Antibody edits against a bacterial acyl-CoA thioester hydrolase

The site on this acyl-CoA thioester hydrolase from Gammaproteobacteria posed a problem of mixed chemistry. Two helical stretches, a loop and a short strand presented many acidic side chains, interspersed with basic and hydrophobic ones. An antibody had to cover the nonpolar surface while compensating any charges it shielded from water.

Target sequence: MKSFPLKPRFSETDAMGHINNTSIAVWFETARLEFLTDVFIDKGDGQPNWFMASQTIDYLSENLFGIEVRMDLSVIHIGNTSFKVGCKMYQNDKQTVRASAVLVHVDLATKKPTPIHDRMRAILEQELDADWL

Starting antibody Fv: VH: QVQLVQSGAEVKKPGASVKVSCKASGYTYTRFAIHWVRQAPGQGLEWMGRINHNSPFIKYAPRLQDRVTMTRDTSTSTVYMELSSLRSEDTAVYYCARNRYDGGESKFYWGQGTTVTVSS VL: DVVMTQSPLSLPVTLGQPASISCKSSQSRSELVLTLFFNWFQQRPGQSPRRLIYEASKRDSGVPDRFSGSGSGTDFTLKISRVEAEDVGVYYCMQNIRSQWTFGQGTRLEIK

Predicted structure:
Amino acid sequence: MKSFPLKPRFSETDAMGHINNTSIAVWFETARLEFLTDVFIDKGDGQPNWFMASQTIDYLSENLFGIEVRMDLSVIHIGNTSFKVGCKMYQNDKQTVRASAVLVHVDLATKKPTPIHDRMRAILEQELDADWL
Amino acid sequence: QVQLVQSGAEVKKPGASVKVSCKASGYTYTRFAIHWVRQAPGQGLEWMGRINHNSPFIKYAPRLQDRVTMTRDTSTSTVYMELSSLRSEDTAVYYCARNRYDGGESKFYWGQGTTVTVSS
Amino acid sequence: DVVMTQSPLSLPVTLGQPASISCKSSQSRSELVLTLFFNWFQQRPGQSPRRLIYEASKRDSGVPDRFSGSGSGTDFTLKISRVEAEDVGVYYCMQNIRSQWTFGQGTRLEIK
């Protein structure tokens, strides 16, 4: 698990003073990219070739401007050609968001899904939280 | 071609701080991490932490996290390690190091080391 | 906390004879994870460390073939088939897991 702090920006608020849902999706994307860069930086290319196949974002309570967000990221599942990244977001230690994304390993030449081989699998396994839910 | 060149030896008094630099050369636009490792006289290698290039992640060894700060200057390809509240037991050679993977091959680079002496 | 335990800590060897150094990891991970991020380093007197072996058994560039690494599970071994005078120094194992480098205590190799 790796934690990523973020301060909400005023431009990310809606008319009711809550952080809008599209900004939360951007937060997840940014944190996911930084998480994966950090996971691979010592052990291989900074980011292997993959694309996002799907994501789910559960908005458990509103995020507020003026309060720092903690985003906790983990690998939560490793399949044959894909893996899943989970993110839990908190303000004042109360969970506000639960998100996950499925990423598919691709061969750049063919643009097709390709197996997660031993080295990439071992790297992802170091951050695996099988009990994430 | 990759080379890590460190700043020169330093003598400090207890309670002072020291800032050691590590300049990376022979690379261009690659993402990498620089690790810091120290070695007290007659002792083994102690990992101090790491700092990522172009990334917000820094990791400190728990034993040192209250006294160590790592920073970087991307314009000069230089990273810095600062250790505060120095004690005689901080007398050591301080190394920067980098592990690079490239197409399934691994390369490992050490700086030449920087001797820091803490004495009254 | 992760501990890498080397044995022996002091290794006097007769020139031309074999040497063997062991390292045990306290980590409870898959054999693949433990092996892929396992390294051996050599530090000659007055020099920076140098990597000899990576991925438990692969020789780094420019390392003589008298050096070999092996290991499975948590147990790893560095062997020198015939010790030469230039092999004097301290040898360290290291694992790179969860973005942290953990070194063994070191094994001092000396010529008798």

Every effect reported here came from a computational assessment of a predicted interface, so neither structures nor outcomes were measured. Residues were numbered sequentially along each chain, without an antibody numbering scheme. Each candidate was built on the best design so far, the incumbent, and compared with it.

Candidate 1. In heavy-chain A33Y + light-chain F37Q, the original alanine had grazed target I41 and D42, while the phenylalanine had rested against target K43, A122, I123 and Q126. Judged against the incumbent, the pair greatly diminished predicted binding and was dropped. The antibody could no longer be placed reliably on the target, leaving no contacts to interpret and no way to divide the loss between the edits.

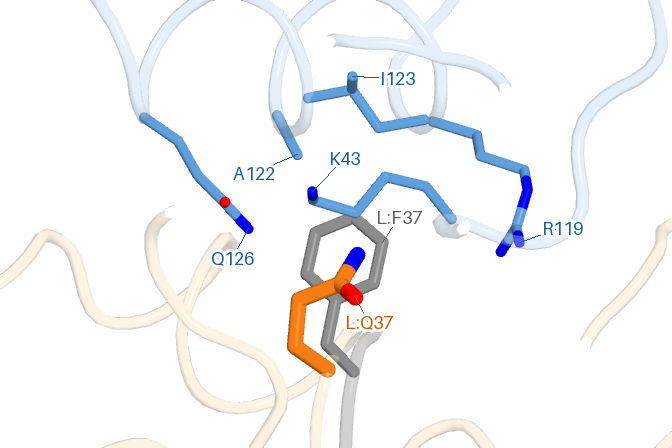
Light-chain F37Q is shown with the old side chain in gray, the new one in orange, and target K43, R119, A122, I123 and Q126 in blue. Each close-up shows one of several predicted models, with close polar atoms joined by dashes; the text counts only contacts that most of the models share.

Candidate 2. Light-chain E55I replaced a glutamate that had formed a salt bridge with target R119. The incumbent remained the better predicted binder. Isoleucine found no lasting partner, and light-chain I97 lost contact with target Q126. The missing charge pair was the likeliest cost.

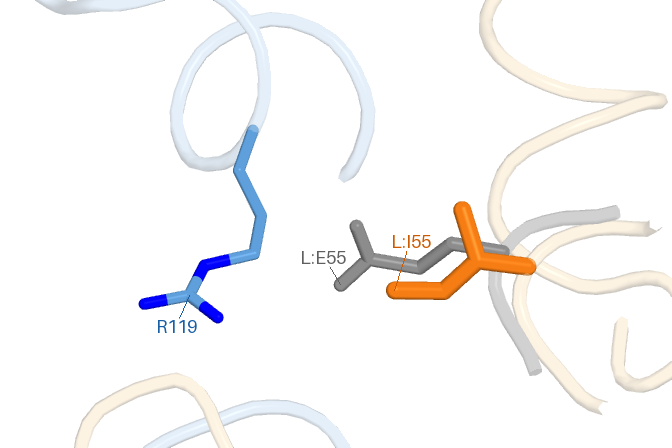
Light-chain E55I is shown with target R119.

Candidate 3. Light-chain F37N changed only the ring lying against target K43, A122, I123 and Q126. This antibody was predicted to stick far worse than the incumbent and was discarded. Asparagine hydrogen-bonded to target K43, but one polar bond apparently could not replace broad nonpolar contact.

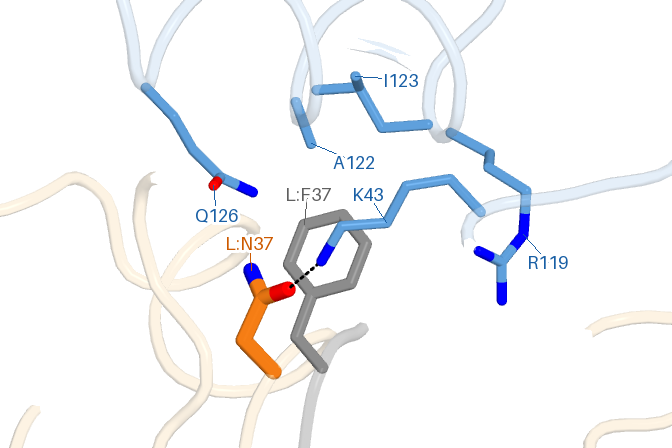
Light-chain F37N is shown among target K43, R119, A122, I123 and Q126.

Candidate 4. Light-chain V33N + F37D altered the same ring and a valine that had touched target A122 and Q126. The result was a looser modelled binder, and the incumbent stayed. The asparagine only brushed target Q126, while the aspartate hydrogen-bonded to it and formed a salt bridge with target K43. That charge pair may have softened the loss of the ring, though the second edit and several shifted contacts left this uncertain.

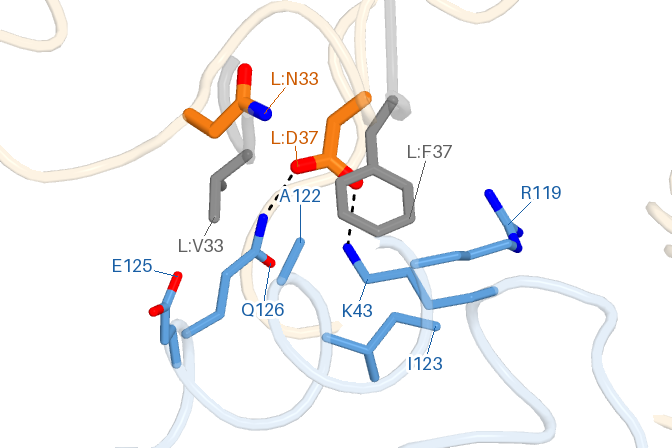
Light-chain V33N + F37D is shown with target K43, A122, I123, E125 and Q126.

Candidate 5. Heavy-chain D102I replaced a CDR-H3 aspartate that had no consistent target contact. The variant's predicted grip was tighter than before, and it became the incumbent. Isoleucine scarcely reached target D45. Elsewhere, target D42 gained a salt bridge with heavy-chain R98 and a hydrogen bond with the heavy-chain A33 backbone, while heavy-chain S55 lost its bond to target E34. Removing a negative charge near this acidic loop probably mattered more than adding hydrophobic surface.

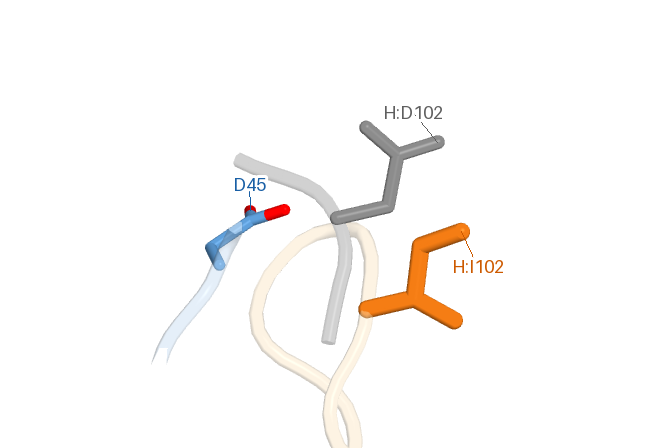
Heavy-chain D102I is shown with target D45.

Candidate 6. Heavy-chain N52S + N54S shortened two CDR-H2 side chains. The first had hydrogen-bonded to target D38 and leaned on I41, while the second had no regular partner. Relative to the incumbent, the pair improved computed binding and was carried forward. Both serines made only glancing contact, but heavy-chain S55 now lay against target D38 and hydrogen-bonded to it, and the light-chain N96 backbone bonded to target K43. Smaller side chains may have let the loop resettle, although neither edit could be credited separately.

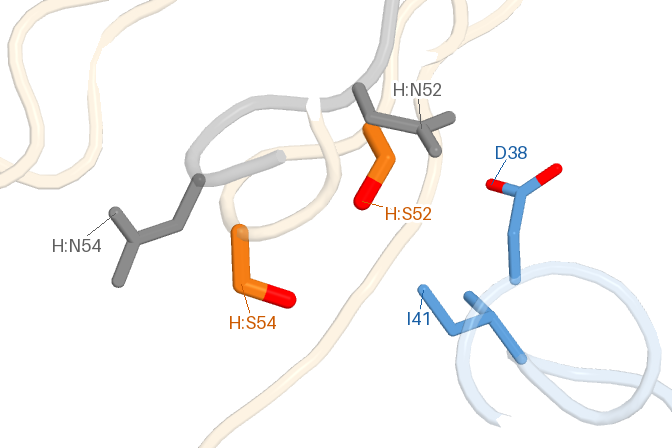
Heavy-chain N52S + N54S is shown beside target D38 and I41.

Candidate 7. Heavy-chain R100L removed an arginine that had only skimmed target D42. The incumbent was matched in predicted binding and kept its place. Leucine made similarly faint contact with target G44. Bonds were both gained and lost nearby, possibly cancelling out.

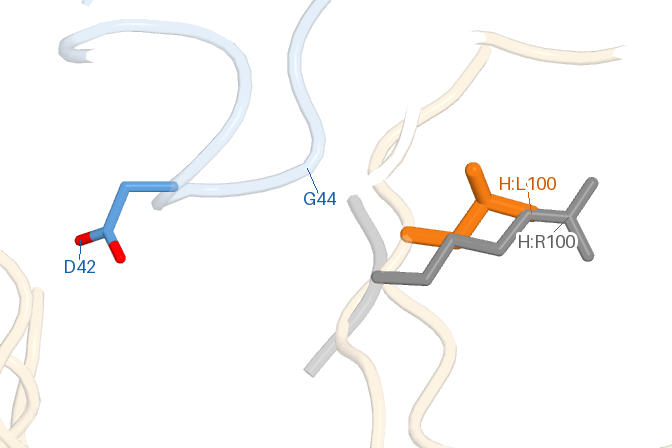
Heavy-chain R100L is shown with target D42 and G44.

Candidate 8. Heavy-chain G104R added a side chain where the glycine backbone had hydrogen-bonded to target D45. The antibody was expected to stick about as well as the incumbent, and the edit was not kept. Arginine formed a salt bridge with target D45 but also pressed against the positively charged target R119, and heavy-chain Y101 and G103 lost their contacts with that aspartate. These costs plausibly offset the new attraction.

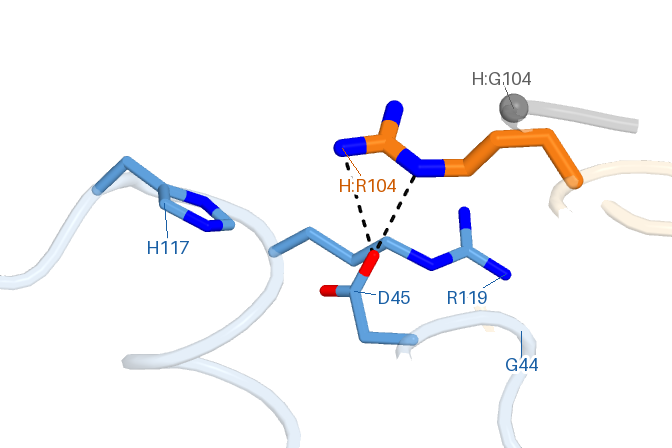
Heavy-chain G104R is shown with target G44, D45, H117 and R119.

Candidate 9. Light-chain F37Y added a hydroxyl to the ring then seated on target A122, I123 and Q126. The resulting binder was predicted to be far looser than the incumbent and was rejected. Tyrosine contacted target K43, A122 and Q126 but not I123, and heavy-chain Y101 lost its backbone bond with target D42. The site seemed to accommodate the extra size or polarity poorly.

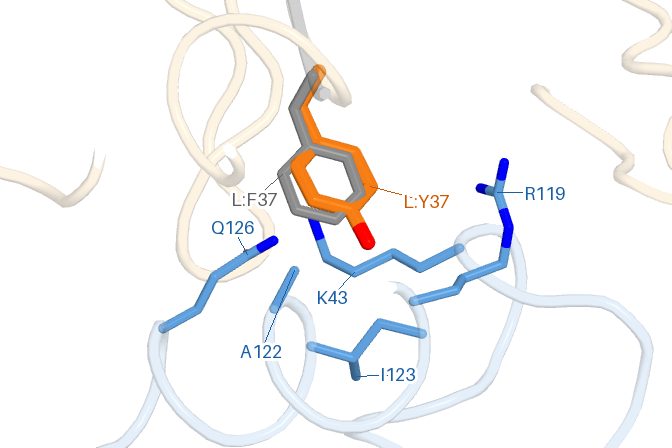
Light-chain F37Y is shown among target K43, R119, A122, I123 and Q126.

Candidate 10. Heavy-chain P56I + light-chain N96D changed a proline lying on target F4 and E34 and an asparagine whose backbone had bonded to target K43. The modelled grip tightened, and both edits entered the incumbent. Isoleucine kept the proline's partners, while aspartate retained the backbone bond and added close contact and a salt bridge with target K43. Among other shifts, heavy-chain R50 paired with target D42, and heavy-chain S55 let go of target D38. New charge pairs or a repositioned CDR-H2 could have explained the gain, but neither edit was tested alone.

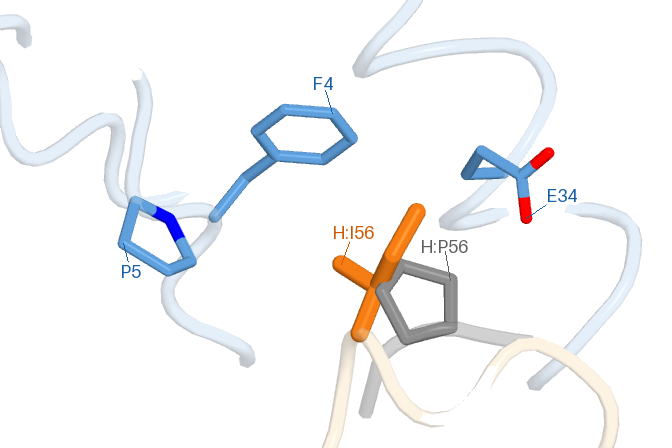
Heavy-chain P56I is shown with target F4, P5 and E34.

Candidate 11. In heavy-chain S54N + F57D, the serine had hydrogen-bonded to target E34, and the phenylalanine had spanned target K2, S3, F4, E34, F35 and D38. Compared with the incumbent, the pair weakened predicted binding and was set aside. Asparagine preserved the hydrogen bond. Aspartate formed a salt bridge with target K2 but gave up the ring's broad contact and sat near the like charge of target D38, making it the more probable cause.

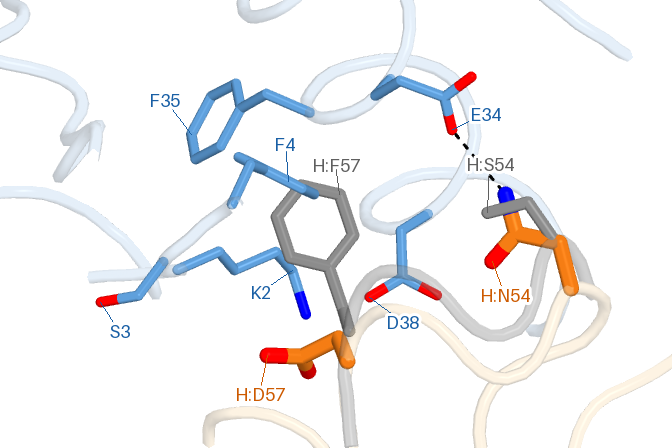
Heavy-chain S54N + F57D is shown with target K2, S3, F4, E34, F35 and D38.

Candidate 12. Light-chain R98Y replaced an arginine that had rested on target Q126 and bonded to it through its own backbone. The incumbent was equalled as a computed binder and was retained. Tyrosine kept the contact without the hydrogen bond, and light-chain I97 closed in on the same glutamine, perhaps compensating.

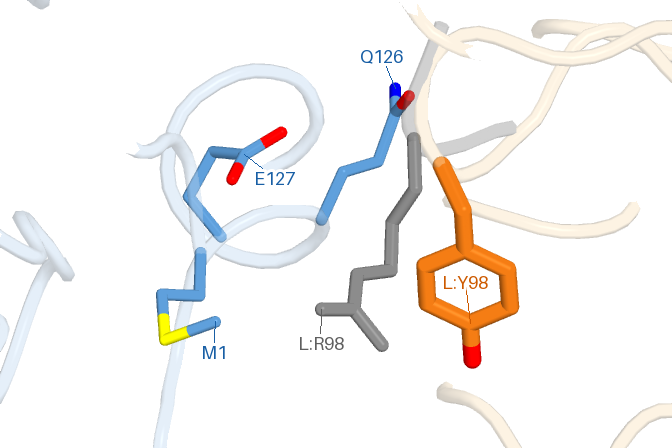
Light-chain R98Y is shown beside target M1, Q126 and E127.

Candidate 13. Heavy-chain G103S + light-chain I97L altered a glycine whose backbone had bonded to target D45 and an isoleucine in marginal contact with target K43 and Q126. This antibody was predicted to hold about as well as the incumbent, so neither edit was adopted. Serine kept the backbone bond and leucine settled against target Q126, suggesting that both positions tolerated modest changes.

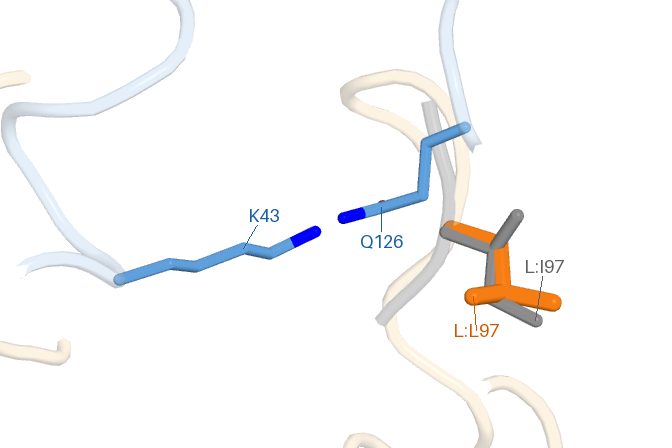
Light-chain I97L is shown with target K43 and Q126.

Candidate 14. Heavy-chain N99S + light-chain D96Y replaced an asparagine that had grazed target D42 and the aspartate paired with target K43. The modelled binder was about as tight as the incumbent, which stayed. Serine remained peripheral, while tyrosine lay against target D42 and K43 and hydrogen-bonded to the former. The salt bridge thus appeared replaceable by other contacts, at least alongside the heavy-chain edit.

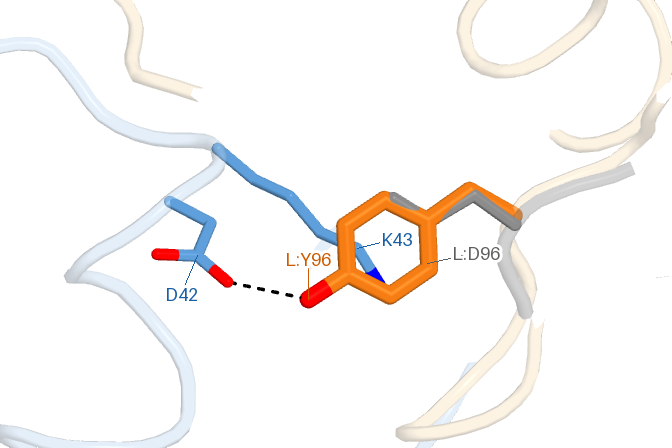
Light-chain D96Y is shown with target D42 and K43.

Candidate 15. Heavy-chain I102T exchanged the isoleucine that had just reached target D45. The predicted grip was essentially no tighter or looser, and isoleucine was retained. Threonine made equally slight contact, supporting the inference that the earlier gain here came from removing the aspartate's charge.

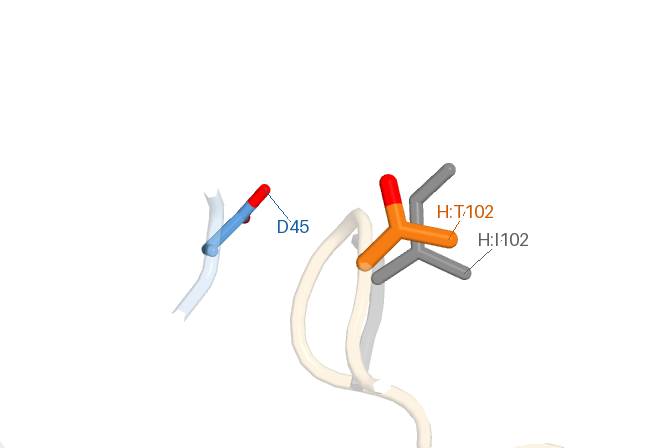
Heavy-chain I102T is shown with target D45.

Candidate 16. Light-chain L32K replaced a leucine resting on target D118 and A122. Against the incumbent, it brought no appreciable change in computed binding and was not carried forward. Lysine touched only target D118 and formed no salt bridge, so the leucine's contact with target A122 seemed dispensable.

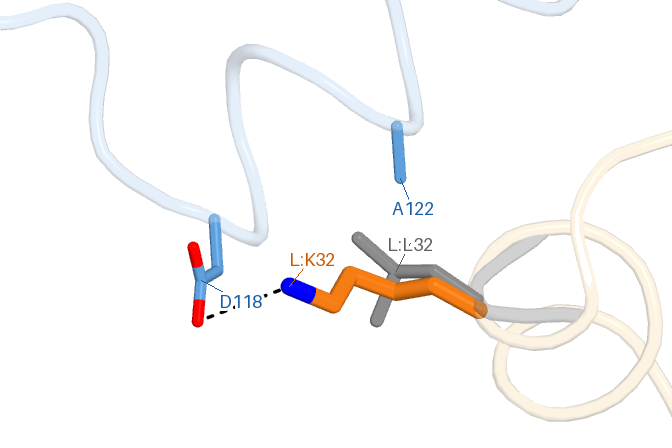
Light-chain L32K is shown with target D118 and A122.

The best design overall was candidate 10, which carried heavy-chain N52S + N54S + P56I + D102I and light-chain N96D. It was predicted to bind far better than the starting antibody, and its interface was modelled with confidence.

Final antibody Fv: VH: QVQLVQSGAEVKKPGASVKVSCKASGYTYTRFAIHWVRQAPGQGLEWMGRISHSSIFIKYAPRLQDRVTMTRDTSTSTVYMELSSLRSEDTAVYYCARNRYIGGESKFYWGQGTTVTVSS VL: DVVMTQSPLSLPVTLGQPASISCKSSQSRSELVLTLFFNWFQQRPGQSPRRLIYEASKRDSGVPDRFSGSGSGTDFTLKISRVEAEDVGVYYCMQDIRSQWTFGQGTRLEIK

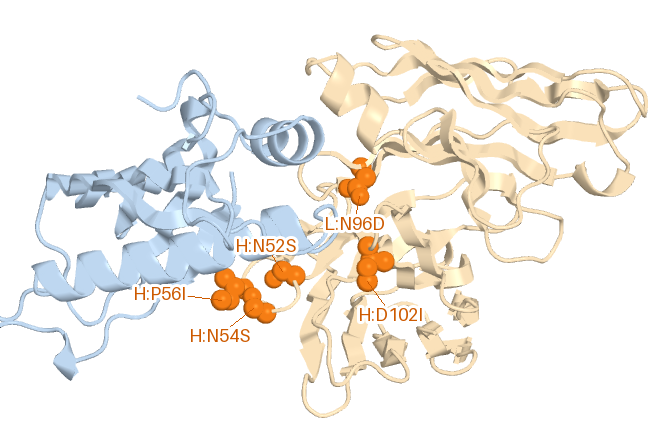
The whole final complex is shown with the target in pale blue, the antibody in pale orange, and side chains that differ from the start as orange spheres.

The predictions favored an interface built around two phenylalanines. Light-chain F37 covered target K43, A122, I123 and Q126, and every candidate that replaced it fared worse, even with tyrosine. Heavy-chain F57 covered the patch around target F4 and F35, although the evidence for it came from a paired edit. Heavy-chain Y101 also made broad contact but was never varied.

Around these rings, the predictions favored complementary charges: light-chain E55 for target R119, and the untested heavy-chain R50 for target D38 and D42. Light-chain position 96 appeared to suit a side chain that engaged target K43, whether aspartate or tyrosine. On the heavy chain, they favored a neutral residue at 102, serines at 52 and 54 as a pair, and a nonpolar residue at 56. They argued against polar replacements for either phenylalanine and against acidic side chains near target D38 or D45, and gave no advantage to a new salt bridge that displaced existing contacts while bringing like charges together.